How do you hold on to a surface that is oily in some places and charged in others? That is the problem posed by this site on Cmr5, a bacterial protein associated with type III-B CRISPR systems. Its largely helical face mixes aromatic rings with arginines, glutamines and acidic side chains, and our binder, a 64-residue miniprotein, has to find a way of living with them all.

Here is the target: MCGETIMSNNTMIRGLQQGRASFAYEYANQIDDKLKNKFKSLAKSFPMLVKTNGLGAAVAFLFSKKDKEMGMYKLVGDSIVEWLKKDDRYKNYGLERLTDLKSLAEGAIKLNSPEYRALTIEILAFFNWLRRFAEGLAEDKK

And here is the starting design: MVKMKLDAKSGSPEELISILFTIDEVIEEYGSEDVEISINIKDKIFKKIVKLVLKEYGVKVKDD

Co-folded model of the target and the binder:
């Protein structure tokens, strides 16, 4: 890292992404090996679901399927919930309470436009890291 | 054309994440068409992750 100003800028940029990347790696790595390929597939497609249908509909979809596919939809939804719970991050986006995927789904639809956009951006940024690690950590079909 | 070499010796997740930050920063600054990246990554999973990211960017890769 070069001089103080350059070091501060790089540290701030990496600080904005470091928490997302570290959490995403740890979460993807702990997924049961038998589920890693299914988790990868959903983690890769979920950003498009958000972009096409909106955050509220995308989260509601995960919640509606939480008991399907050996809990794989719940695992993806929980990655969001647990990330947002870390350091009470959810409060930055206007969520008053966050405990589980149900509370995320209910809370997201009550947000005002700036809050909803900010939360959407955060979740997409988180999935940029999650999908990278989910794909790399999944076993190649042999 | 910007040429850079990415080495990963320890195999720690922190090292992988640092490499990916570097890739993201370089591509943002120079664009994928103006960058060539050589990789020397021992861990097979980390190498796979880095190669997948570079492929997604369309970056020319030289694998040691």
């Amino acid at each position: 890292m070069c001089g103080e100003t350059i070091m501060s800028n790089n540290t701030m940029i990496r600080g904005l992404q470091q928490g997302r990347a570290s959490f995403a790696y740890e979460y993807a790595n702990q997924i049961d090996d038998k589920l890693k390929n299914k988790f990868k597939s959903l983690a890769k497609s979920f950003p498009m679901l958000v972009k096409t249908n909106g955050l509220g509909a995308a989260v509601a979809f995960l919640f509606s399927k939480k008991d399907k596919e050996m809990g794989m939809y719940k695992l993806v939804g929980d990655s969001i919930v647990e990330w947002l719970k870390k350091d009470d991050r959810y409060k930055n986006y206007g969520l008053e309470r966050l405990t589980d995927l149900k509370s995320l789904a209910e809370g997201a639809i009550k947000l005002n436009s700036p809050e909803y956009r900010a939360l959407t951006i955060e979740i997409l940024a988180f999935f940029n890291w999650l999908r990278r690690f989910a794909e790399g950590l999944a076993e190649d079909k042999k | 054309m910007v040429k850079m070499k990415l080495d990963a010796k320890s195999g720690s997740p922190e090292e992988l994440i640092s490499i990916l930050f570097t890739i993201d920063e370089v591509i943002e600054e120079y664009g994928s068409e103006d960058v060539e990246i050589s990789i020397n990554i021992k861990d097979k999973i980390f190498k796979k992750i880095v190669k997948l990211v570079l492929k997604e960017y369309g970056v020319k890769v030289k694998d040691d």

Every structure and outcome you will meet is computed, and none has been checked by experiment.

At the start, the binder's first helix lies against target residues that include R14, Y25, W129 and F133, while its second follows the target from R131 to D140. At each step we make a substitution in the best design so far and compare the two.

We begin in the second helix with F46H, which is predicted to boost binding. The phenylalanine rests against the target's Y25. Histidine keeps a ring there and adds a hydrogen bond to the tyrosine, a plausible source of the gain. We carry H46 forward.

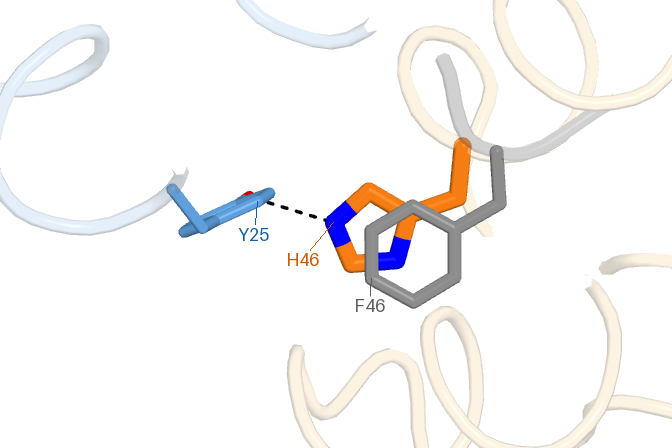
F46H beside the target's Y25, with the old side chain in gray, the new one in orange and target residues in blue. In every panel, a dashed line is a polar contact in that particular model; the text counts only contacts that most of the models share.

Y57L, in the same helix, ranks lower. The tyrosine only grazes the target's R132, and leucine makes no lasting contact. Perhaps that light touch matters, but it is a thin explanation, and Y57 stays.

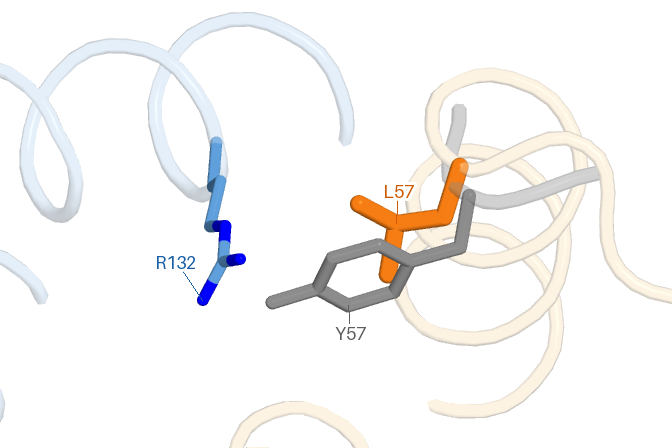
Y57L near the target's R132.

In the first helix, I17F leaves the ranking about where it is. Isoleucine sits against the target's A21 and S22, and phenylalanine reaches Y25 and F133 as well. Touching more of the target does not automatically help, and we keep the isoleucine.

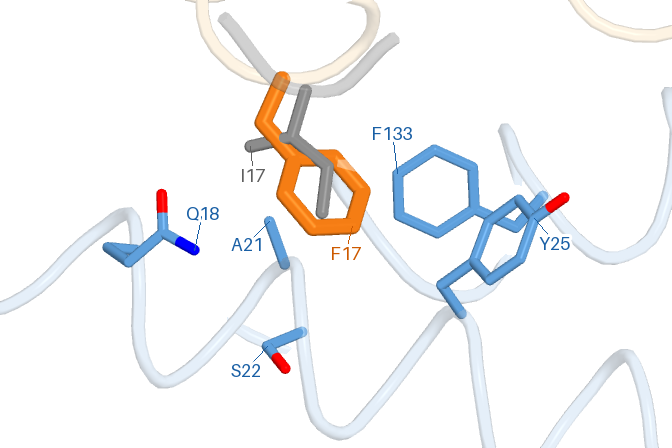
I17F among the target's Q18, A21, S22, Y25 and F133.

I49H comes out far behind in the prediction. In the second helix, I49 lies on the target's F133 and G136; with histidine, the binder can no longer be placed reliably. A glycine lets a neighbor come very close, and a flat, polar ring probably suits that snug, nonpolar spot poorly.

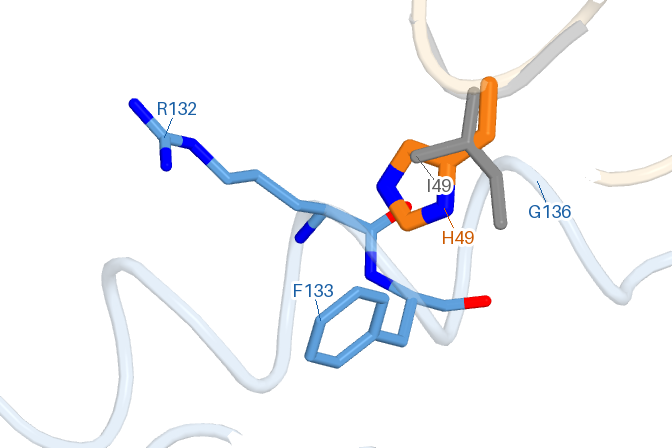
I49H laid onto the earlier design's pose, with the target's R132, F133 and G136.

Back in the first helix, S18N makes no appreciable difference. Serine has no consistent partner, and the longer asparagine just brushes the target's Q18. Serine remains.

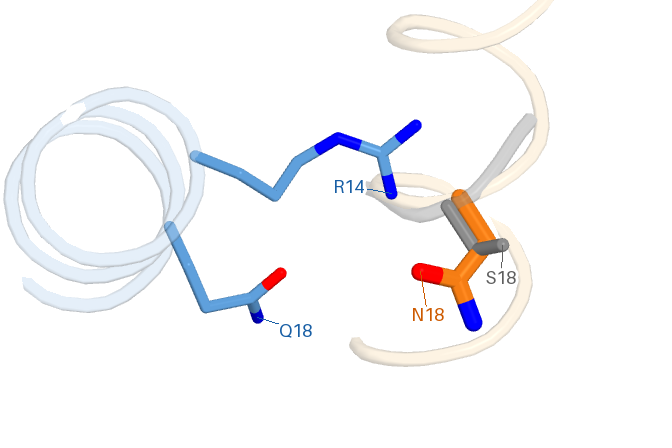
S18N near the target's R14 and Q18.

The calculation disfavors L16W. This first-helix leucine touches both Y25 and F133 of the target, whereas tryptophan touches only Y25. The binder's H46 also loses its hydrogen bond to Y25, although its K48 gains one to the backbone of the target's E135. The bulky ring seems to disturb the fit around the tyrosine.

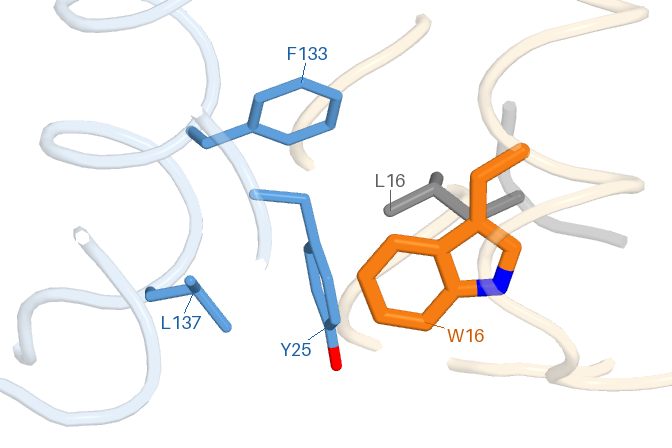
L16W with the target's Y25, F133 and L137.

D24F, further along that helix, is predicted to diminish binding. Aspartate forms a salt bridge with the target's R132. Phenylalanine leans on the target's W129 instead, the binder shifts, and its E56 takes up a salt bridge with R132. Apparently these new contacts do not make up for the original pairing.

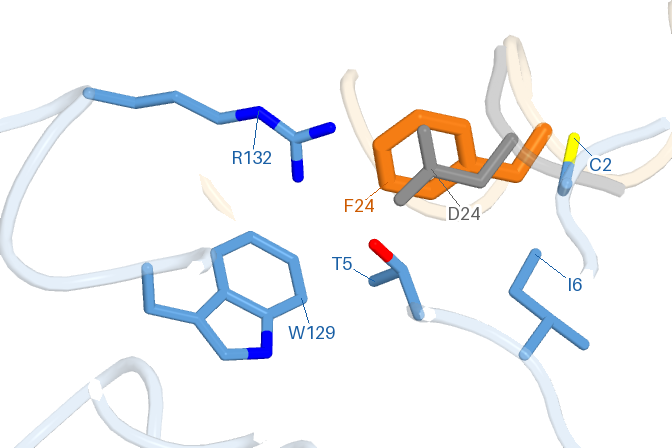
D24F with the target's C2, T5, I6, W129 and R132.

Next door, E25D comes out about even. The shorter acid preserves the salt bridge to the target's R14, so either length appears workable. We stay with glutamate.

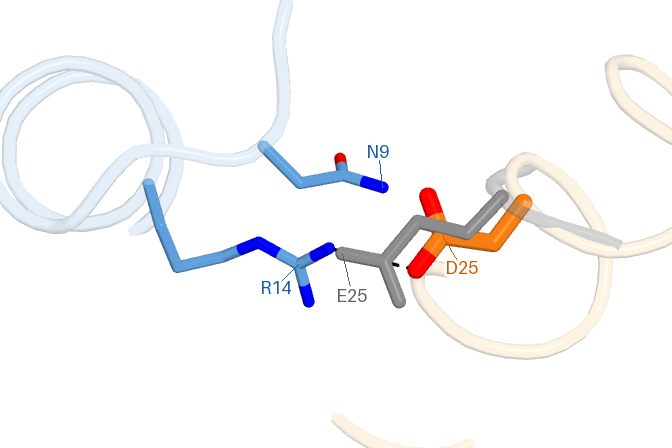
E25D near the target's N9 and R14.

The calculation favors F21I. In the first helix, isoleucine meets the same target residues as phenylalanine does: R14, Q17, Q18 and W129. Meanwhile, the binder's E25 now nestles against R14. A smaller, branched side chain may let this region settle more comfortably, though the contacts alone cannot prove it. The best design so far now carries both H46 and I21.

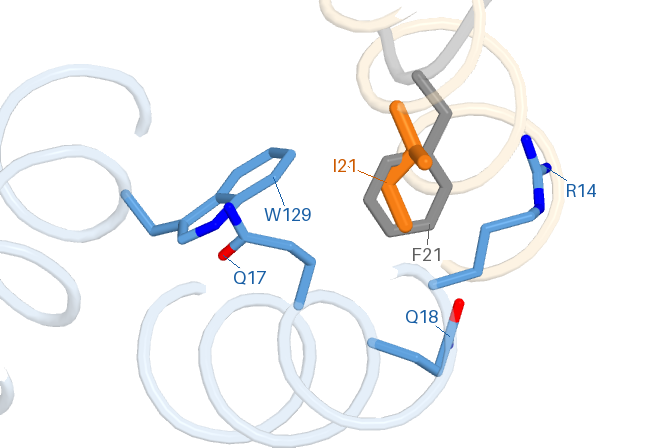
F21I among the target's R14, Q17, Q18 and W129.

On that background, I17W ranks lower. The binder's I17 now touches the target's Q18, A21 and S22. Tryptophan gives up Q18 and spreads onto Y25, W129 and F133, while the binder's E25 loses its close fit against R14. Since phenylalanine was tolerated earlier, the still larger ring may exceed the room available.

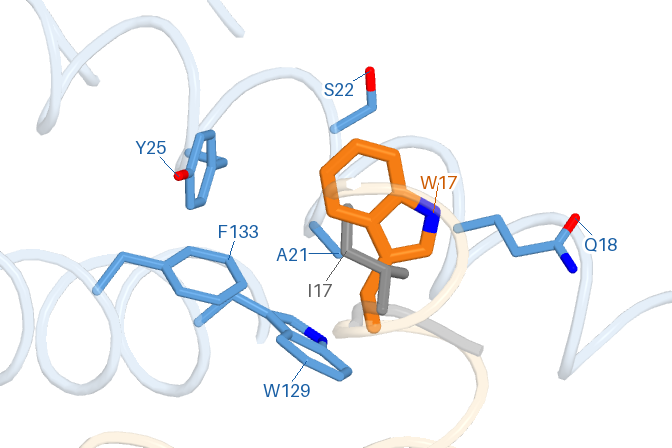
I17W among the target's Q18, A21, S22, Y25, W129 and F133.

K55A, in the second helix, has essentially no predicted effect. Neither side chain engages the target, and we leave the lysine in place.

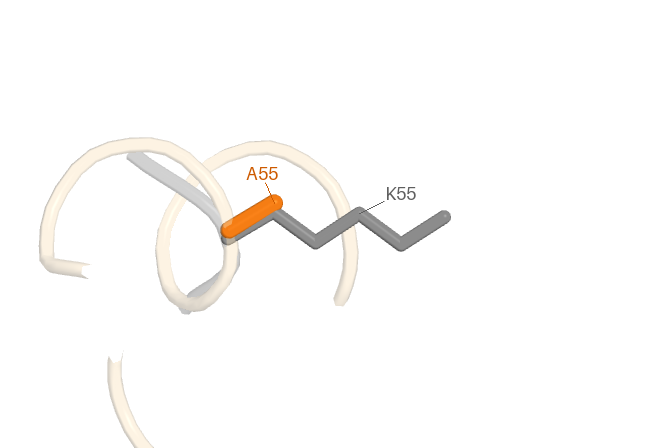
K55A, with no target residue close enough to be drawn.

We return to S18N, this time with I21 present, and the ranking again holds steady. Serine now grazes the target's R14, while asparagine makes a hydrogen bond to the target's Q18. A surface hydrogen bond competes with water, which may be why this one earns nothing and is not kept.

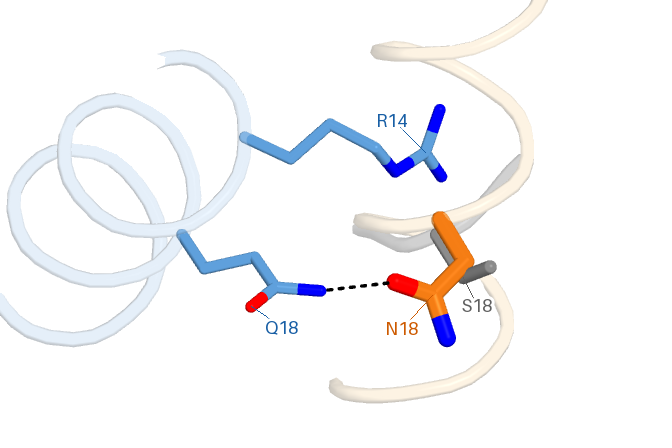
S18N in the design carrying I21, with the target's R14 and Q18.

K5R also ranks about level. This position, in the binder's first strand, keeps its positive charge and makes no regular contact with the target either way.

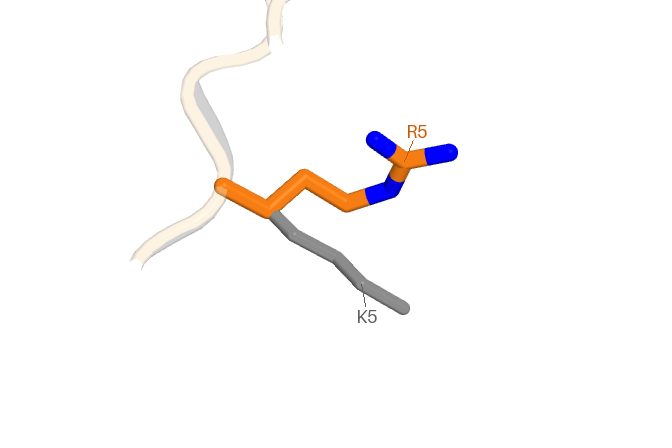
K5R, with no target residue near enough to show.

With K48Q, in the second helix, predicted binding is roughly unchanged. Lysine lies against the target's G136, donates hydrogen bonds to the backbone of G136 and A138, and forms a salt bridge with D140. Glutamine trades all that for contact with the target's E139. Impressive as the lysine's network looks, it appears replaceable, although we retain it.

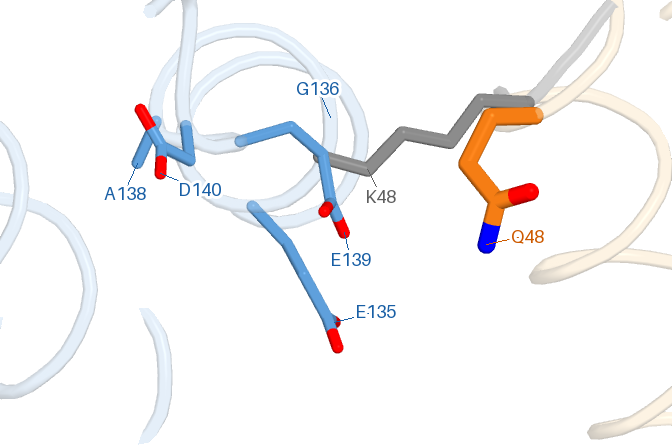
K48Q with the target's E135, G136, A138, E139 and D140.

The calculation is similarly indifferent to E25Q. Glutamate's salt bridge and close fit with the target's R14 give way to a hydrogen bond, and the backbone of the binder's S18 also bonds to that arginine. A neutral partner seems to serve about as well.

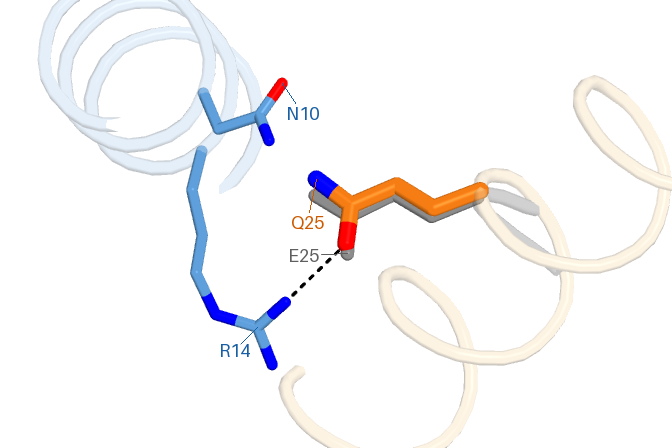
E25Q near the target's N10 and R14.

D24P is strongly disfavored. The aspartate's salt bridge to the target's R132 disappears, and the binder's L16 loses contact with the target's F133. The binder's E56 pairs with R132 and its I45 reaches the target's L137, but these gains do not rescue it. Both replacements for D24 remove the acid; proline also lacks the backbone NH that a helix relies on, which could explain the larger loss.

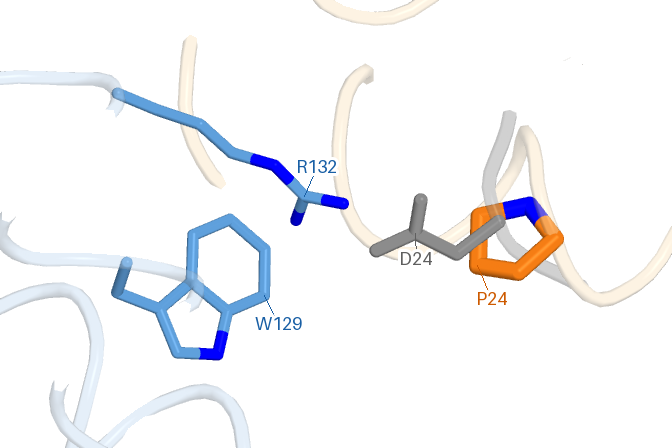
D24P beside the target's W129 and R132.

I27V, in the first helix, neither gains nor loses ground. Both side chains stay clear of the target, so removing a carbon changes little at the interface.

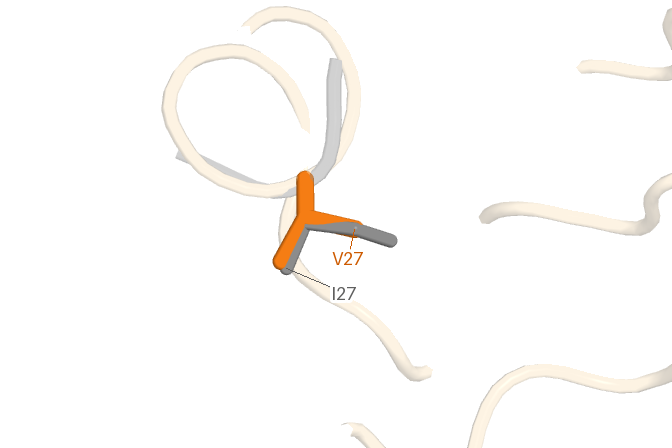
I27V, with no target residue within drawing range.

Now we reverse a charge with E25K, and the prediction hardly moves. A salt bridge to the target's R14 becomes a close approach between positive charges, which you might expect to cost something. Perhaps the flexible side chains and surrounding water soften the repulsion. Taken with aspartate and glutamine, this suggests that charge matters little here, and glutamate stays.

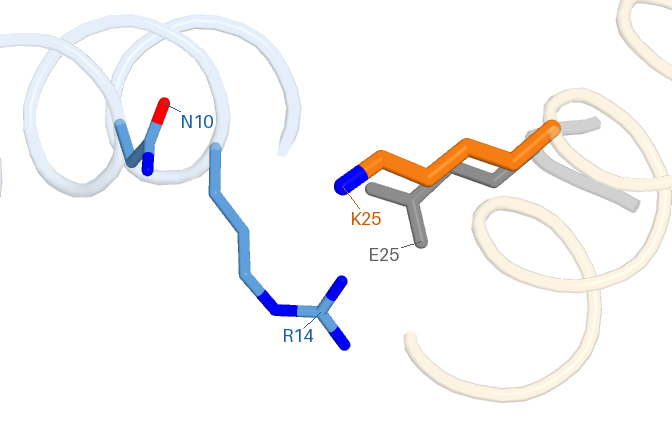
E25K near the target's N10 and R14.

L20V ranks about the same as the best design so far. In the first helix, leucine spans the target's W129 and F133, while valine reaches only W129, and the binder's E25 no longer fits closely against R14. The shorter nonpolar side chain seems adequate, but offers no reason to switch.

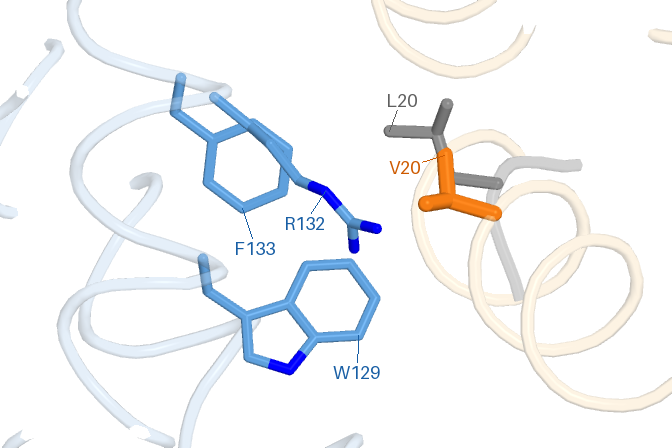
L20V with the target's W129, R132 and F133.

The best design overall therefore carries F46H and F21I. It ranks higher than the starting design, and its interface is predicted with confidence.

Here is its sequence: MVKMKLDAKSGSPEELISILITIDEVIEEYGSEDVEISINIKDKIHKKIVKLVLKEYGVKVKDD

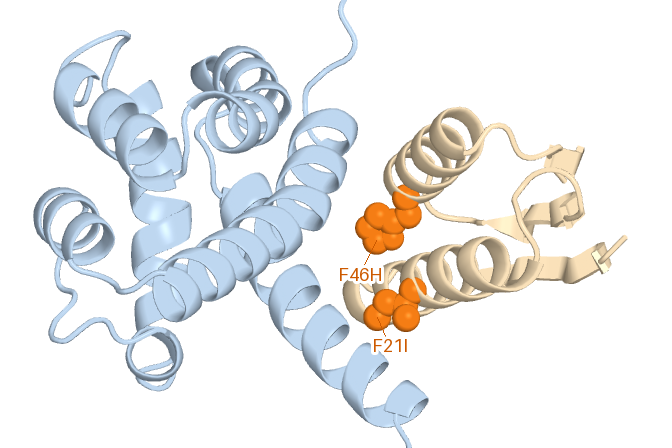
The whole final complex, with the target in pale blue, the binder in pale orange and the side chains that differ from the start as orange spheres.

So what does this target want? The predictions favor aliphatic side chains of moderate size against its aromatic residues: the binder's L16 at Y25 and F133, I49 at F133 and G136, and isoleucine over phenylalanine at position 21, beside W129. Leucine or valine serves at binder position 20, and isoleucine or phenylalanine at 17. Among the polar contacts, the predictions favor a histidine at 46 that can hydrogen-bond to the target's Y25, and an aspartate at 24 facing its R132. The binder's P13, L52, V53 and E56 also line the interface, but their preferences are untested.

The calculation disfavors tryptophan at binder positions 16 and 17, phenylalanine at 24 and leucine in place of Y57, and it objects most to histidine at 49 and proline at 24. It is relaxed about the substitutions tried at binder positions 18, 25 and 48, despite the polar contacts these can make. For this site, the predictions favor a close nonpolar fit supported by well-placed polar groups, and they do not reward bulk or extra contacts for their own sake.